# Minibinder variants against an ABM domain-containing protein

The target is an ABM domain-containing protein from Halobacteria.

Target sequence: MLVVHAAFPIDPDRIDEALDHAETLVAESNREDGVIDYRAARDVEDGAMLRFFERYEDAEAFESHSRTDHFEAFEAALPDLLAGEPEVWQFEVESAAQLDL

Starting binder: SPAMTIGELKALRKNVKDFAFLTASLYLAVKGGEPVDVKALAKRFGLTEEQIRRFAESFRQFYRRARAEGVPPLAAMVAFSQEVDNN

This is the structural model for those sequences.
């Protein structure tokens, strides 16, 4: 299983526009084969920091995601939205389990 | 179309937002196989067209190397600013 965490610093004057792009990206990404879960959130310490939490079956699914129309549409918007460079972390995990609480 | 010096890159890096815009714009051009809109970028940032071409060459050299090492496309774009900061 592959886990991706991404952080996008957004121009505060563009945050609503960025959230509209993110909503579409999240919805379409959750319809992809091999995407286990795809979520976006605003950082509580910086409301202009847009964070993504992504889980994939494998690296091939992640690579396929990067070639989708909805991912490319999000990328096309980035130059005008960004306040700084994104941060991207990739984690290779052997197993994952939701805790029974 | 020689690459920029590290000093020239660091000078551009002082404006984090402009640097992010430039790298994201170049990434889209390189990934899509499209020509860089050198005239538009030069006008936007008050740079010469040659400065934009030299920046683009610096980015392409770094991006190609990162991609050859297996770094995913978006991660390769992001790593460029870190390379400038660390050198």

All structures and mutation effects described here are computed predictions, not measurements.

## Binder helix 2 and the region around P72

Step 1. Should the binder carry L28->F/L74->V, its predicted affinity falls sharply. In the starting design, binder L28 rests against target E75, A76 and P79, and binder L74 meets target F8. The variant cannot be placed reliably. A ring may crowd the first site, or valine may fall short at the second, but the paired mutations cannot be judged separately.

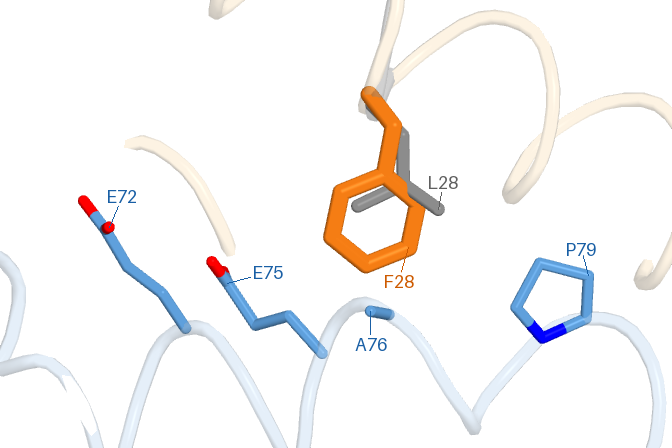
L28->F laid onto the earlier design's pose, with the old side chain gray, the new one orange, and target E72, E75, A76 and P79 blue. Here and below, any dashes link polar atoms that lie close in one sampled model; the discussion ignores those that don't recur across predictions.

Step 2. The prediction is that K17->L/P72->M greatly weakens binding. Binder K17 forms a salt bridge with target D11 and touches target A83, while binder P72 sits against target F62. No dependable complex emerges for the variant. Leucine cannot replace the charge pair, which may be part of the cost.

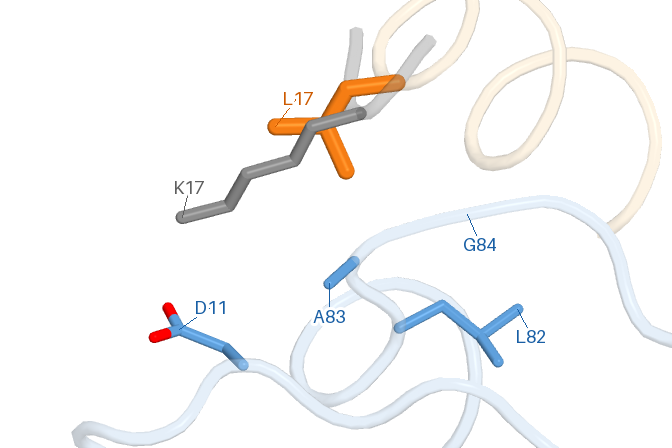
K17->L beside target D11, L82, A83 and G84.

Step 3. If P72->L alone is introduced, binding is expected to weaken. The proline that meets target F62 is gone, and the leucine's placement is uncertain. Proline may help hold this binder loop in shape, at least in the starting sequence, which remains the running best.

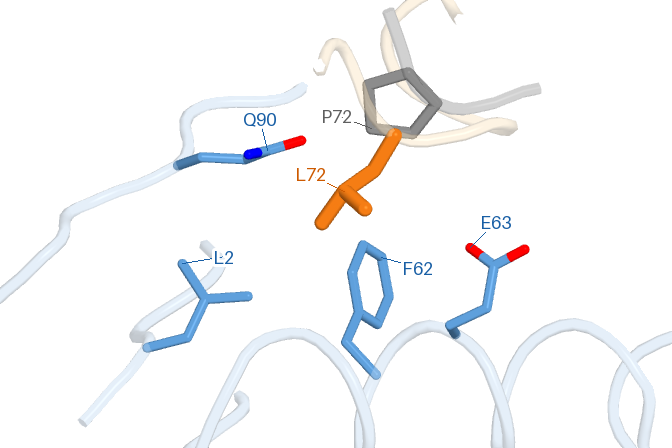
P72->L with target L2, F62, E63 and Q90.

## The target loop around E85

Step 4. For the S81->M variant, modelled affinity improves. On binder helix 5, serine touches only target E85, whereas methionine also reaches target P86. Elsewhere, binder A20 gains contact with target L82, and binder R44 loses its salt bridge to target D80. The longer, flexible side chain plausibly helps by covering more of the loop. M81 is carried forward.

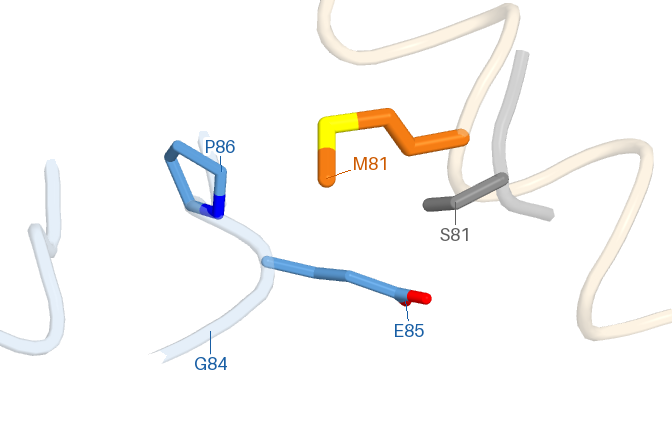
S81->M beside target G84, E85 and P86.

Step 5. The A20->G/M81->Y variant is predicted to engage the target far less strongly than the running best. Binder A20 had met target L82 and G84, and binder M81 had covered target E85 and P86. The new arrangement is unresolved. Glycine may loosen helix 2, and a rigid tyrosine ring may not fit where methionine can bend.

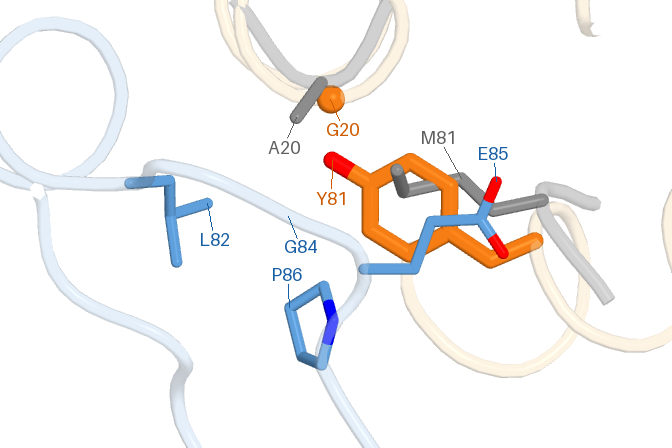
A20->G and M81->Y with target L82, G84, E85 and P86.

Step 6. The D85->R variant shows much better predicted binding. Binder D85 puts a negative charge close to target E85. The arginine only grazes that glutamate, so the benefit probably comes from replacing repulsion with a favorable charge more than from close packing. R85 joins M81 in the running best.

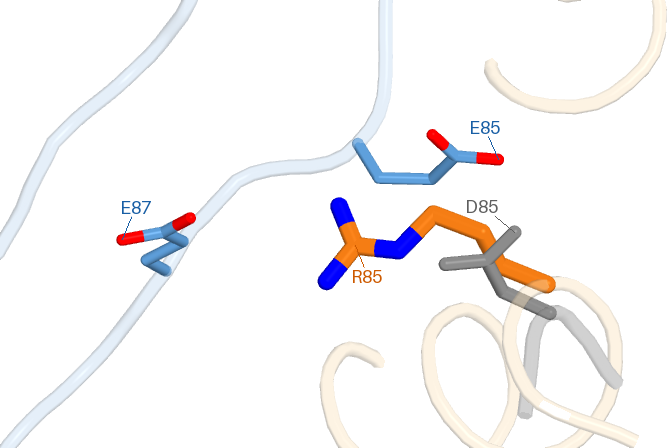
Binder D85->R near target E85 and E87.

## Binder helix 2 and the target's acidic residues

Step 7. Should the binder carry K17->N/F19->R, its computed affinity drops steeply. Asparagine cannot keep the salt bridge from binder K17 to target D11, while binder F19 had only brushed target E85. The variant has no trustworthy placement. As in step 2, the lysine is lost alongside another change, so its share is unknown.

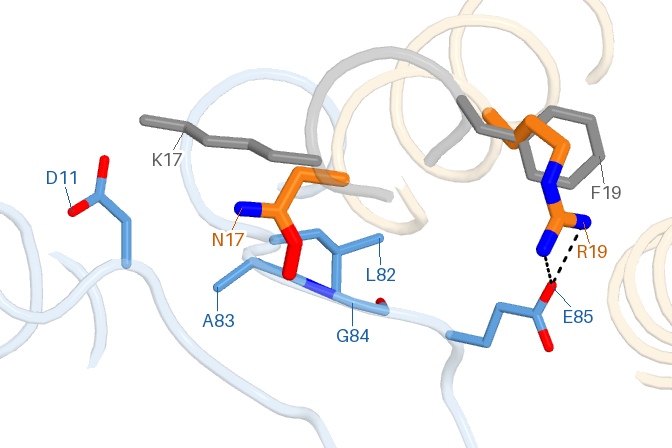
K17->N and F19->R with target D11, L82, A83, G84 and E85.

Step 8. The expectation is that Y27->R/L74->Y weakens binding severely. Binder Y27 lies against target E75 and hydrogen bonds to it, and binder L74 contacts target F8. How the variant docks is unclear. Arginine may not reproduce the ring's fit despite its complementary charge, and tyrosine may be too bulky or polar at position 74.

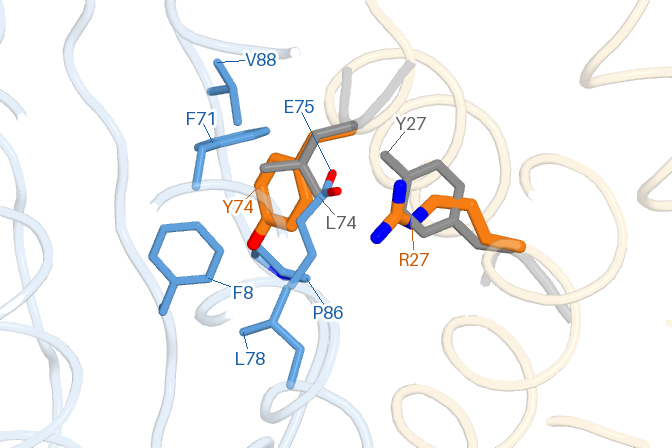
Y27->R and L74->Y laid onto the earlier design's pose, with target F8, F71, E75, L78, P86 and V88.

Step 9. If K31->Y/R44->N is introduced, modelled binding becomes much weaker. In the running best, binder K31 pairs with target E75, and binder R44 just skims target D80. The variant's contacts are unreliable, but removing two positive charges that face an acidic surface is a plausible cause.

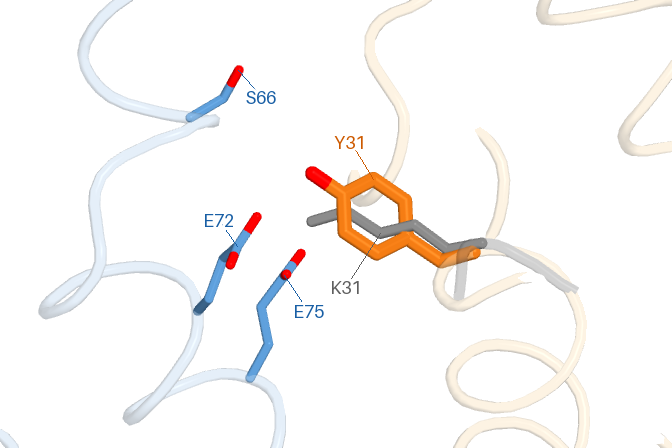
K31->Y superimposed on the earlier design's pose, near target S66, E72 and E75.

Step 10. For the F19->P variant, predicted affinity declines sharply. Binder F19 has only marginal contact with target E85, so that contact hardly explains why no convincing complex forms in the model. Proline lacks the backbone amide hydrogen that a helix relies on, and it probably distorts helix 2.

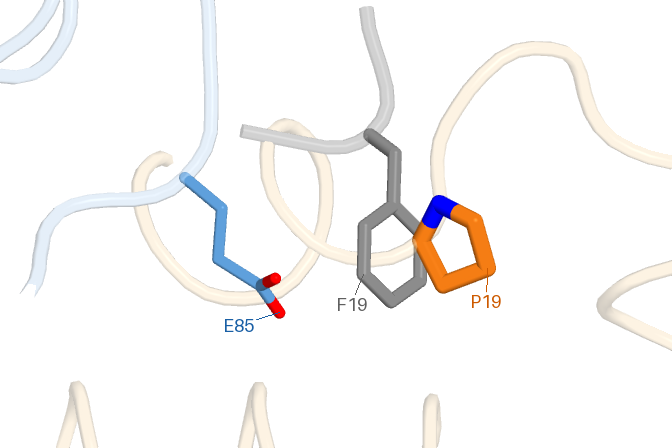
F19->P near target E85.

## The target stretch from E75 to P86

Step 11. The R13->E variant is expected to engage the target far less strongly than the running best. The salt bridge from binder R13 to target E85 gives way to two neighboring negative charges. Binder R85 gains a salt bridge to that glutamate and binder Q82 gains a backbone hydrogen bond, but these do not compensate. Together with step 6, this suggests that acids at binder positions 13 and 85 repel target E85.

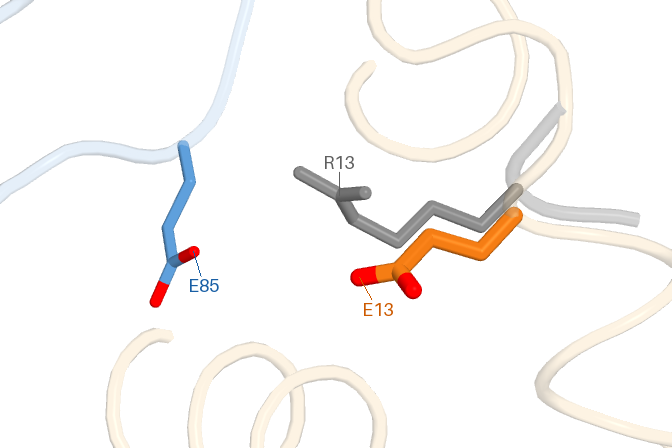
R13->E beside target E85.

Step 12. The A24->M/Q82->A variant shows much poorer computed binding. Binder A24 touches target P79, and methionine adds target E75 and L78. Alanine at binder position 82 gives up faint contacts with target P86 and E87. New salt bridges link binder K31 to target E72 and binder R67 to target E63, but packing is lost between binder K17 and target D11, and between binder A20 and target L82. Methionine may shift helix 2, though the contacts do not clearly explain so large a loss.

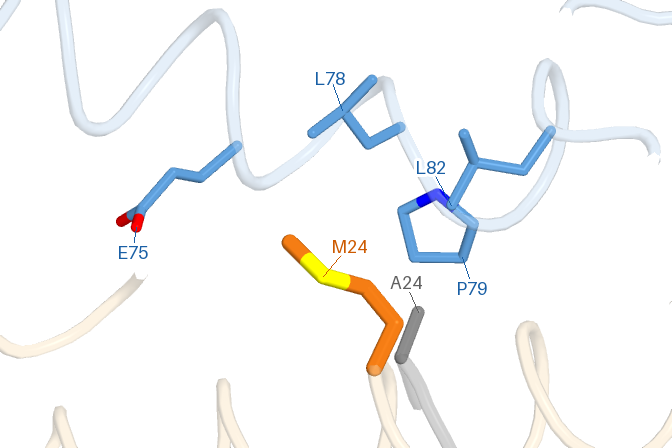
A24->M with target E75, L78, P79 and L82.

Step 13. Should the binder carry Y27->H/M81->L, its predicted affinity falls a long way. With no settled pose, the reasons are tentative. Histidine may be too short to keep the tyrosine's hydrogen bond to target E75, and branched leucine may follow target E85 and P86 less well than methionine.

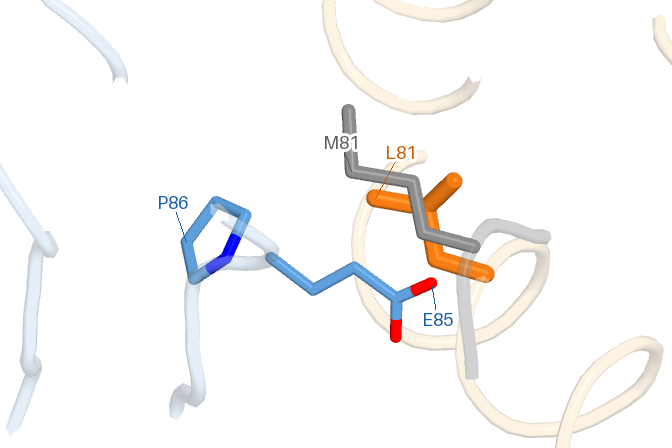
Binder M81->L beside target E85 and P86.

Step 14. The prediction is that F21->Q/P72->L strengthens binding. Binder F21 lies against target P79 and D80. Glutamine keeps the P79 contact and reaches target L82, hydrogen bonding to its backbone. Binder L72 retains target F62 and adds target E63.

Elsewhere, binder A20, A24 and K31 gain contacts with target E85, L78 and E72 respectively, while binder K17 lets go of target D11 and A83. Since P72->L alone fares worse in step 3, the glutamine's hydrogen bond is an appealing explanation, but the background sequence also differs. Both mutations are carried forward.

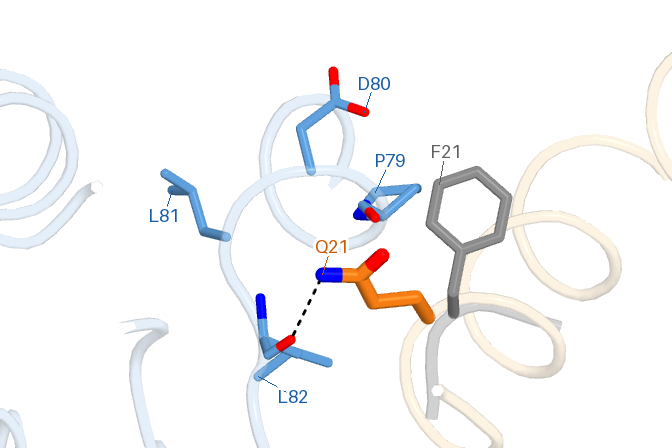
F21->Q with target P79, D80, L81 and L82.

## The target's helices and the strand at V88

Step 15. If K31->M/L72->E is introduced, binding is predicted to weaken greatly. Binder K31 had formed salt bridges with target E72 and E75, and binder L72 had leaned on target F62 and E63. The variant's position is uncertain, but both changes look unfavorable: methionine removes a complementary charge, and glutamate may be repelled by target E63.

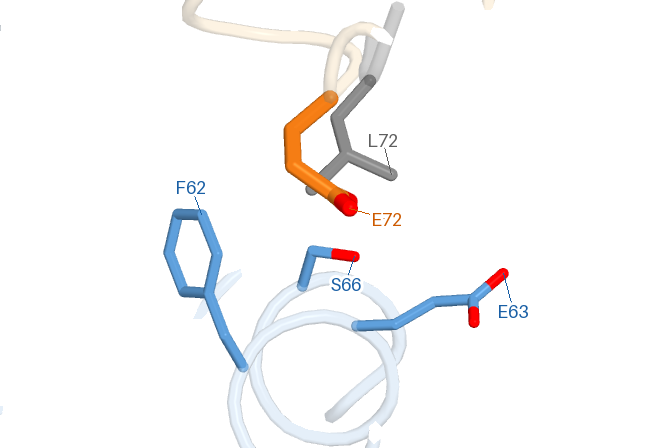
Binder L72->E near target F62, E63 and S66.

Step 16. For the K31->R/R44->E variant, computed affinity declines. Arginine at binder position 31 keeps the salt bridge to target E75 but not the one to target E72. In the running best, binder R44 pairs with target D80 and hydrogen bonds to the backbone of target P79, whereas glutamate finds no lasting partner. Either loss could contribute.

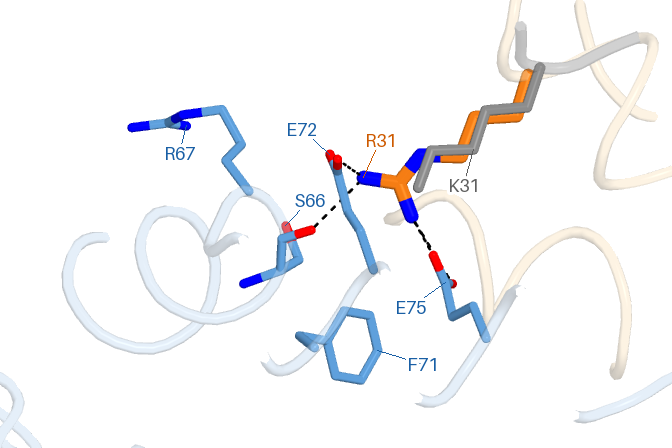
K31->R with target S66, R67, F71, E72 and E75.

Step 17. In the model, the A20->Y/Q21->L variant engages the target far less strongly than the running best. Tyrosine keeps alanine's contacts with target G84 and E85 but loses target L82. Leucine still touches target P79 and L82 but cannot make the backbone hydrogen bond. Binder A24 also loses target L78, so the large ring may be pushing helix 2 out of place.

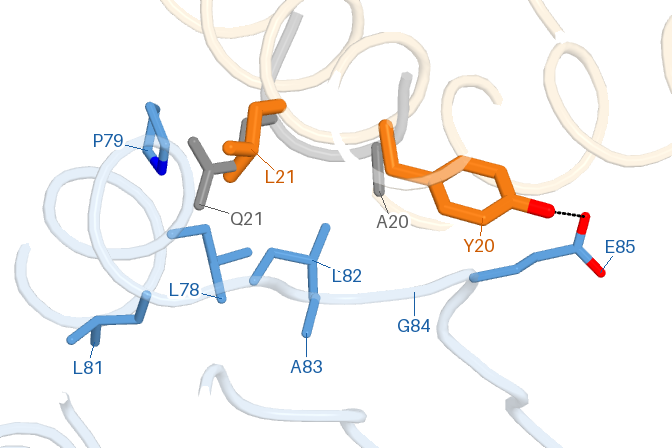
A20->Y and Q21->L with target residues including L78, P79, L82, G84 and E85.

Step 18. The R44->M/V78->N variant shows much poorer predicted binding. Methionine loses the arginine's bonds to target P79 and D80. Binder V78 sits against target P86, whereas asparagine only skims target P86, E87 and V88. The lost polar bonds and the looser nonpolar packing may both matter.

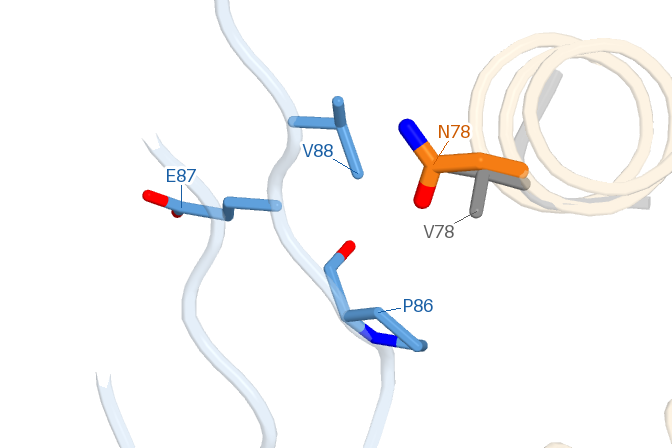
V78->N beside target P86, E87 and V88.

Step 19. Should the binder carry V16->E/A75->L, its predicted affinity rises. Neither original residue has a consistent target contact. Binder L75 reaches target F62 and V88, plausibly filling a hydrophobic gap, while binder E16 lightly touches target A83 and G84. Binder K17 regains target A83 and its salt bridge to target D11, and binder A20 loses target E85. Neither mutation is tested alone, and both are kept.

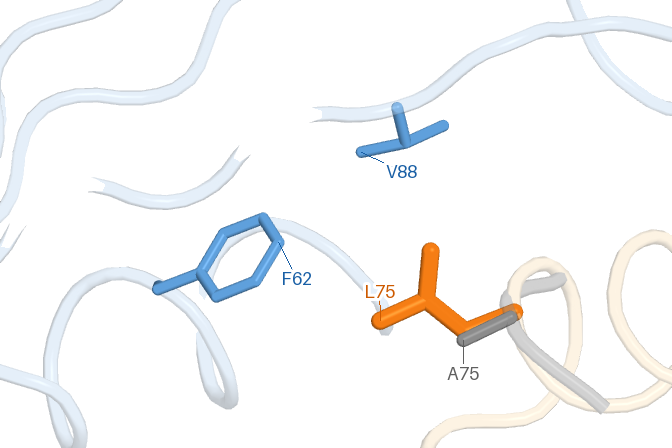
A75->L with target F62 and V88.

## The whole interface

The best design overall carries V16->E/F21->Q/P72->L/A75->L/S81->M/D85->R and is predicted to bind far better than the start.

Final binder: SPAMTIGELKALRKNEKDFAQLTASLYLAVKGGEPVDVKALAKRFGLTEEQIRRFAESFRQFYRRARAEGVLPLLAMVAFMQEVRNN

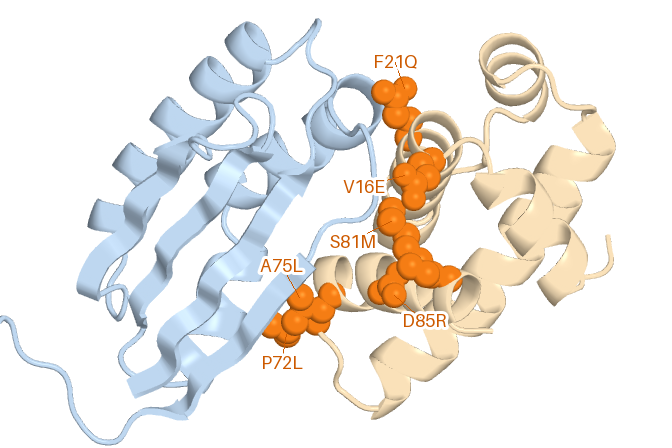
The final complex, with the target pale blue, the binder pale orange, and side chains that differ from the start as orange spheres.

The predictions favor positive side chains opposite the target's acids. Binder R13 and R85 pair with target E85, binder K17 with target D11, binder K31 with target E72 and E75, and binder R44 with target D80. Single mutations support this most directly at positions 13 and 85.

They also favor nonpolar side chains of moderate size: binder L28 against the target helix around A76, binder L74 on target F8 and F71, binder L72 and L75 around target F62, and binder V78 and M81 on target P86. Along binder helix 2, the preferred design keeps small alanines at 20 and 24, with hydrogen bonds from Q21 to the target L82 backbone and from Y27 to target E75.

The predictions argue against acids at binder positions 13 and 85 and proline within helix 2. With less certainty, because the mutations come in pairs, they also disfavor acids at 44 and 72, loss of positive charge at 17, 31 or 44, bulk at 20 and 24, aromatic rings at 28, 74 and 81, and a polar side chain at 78.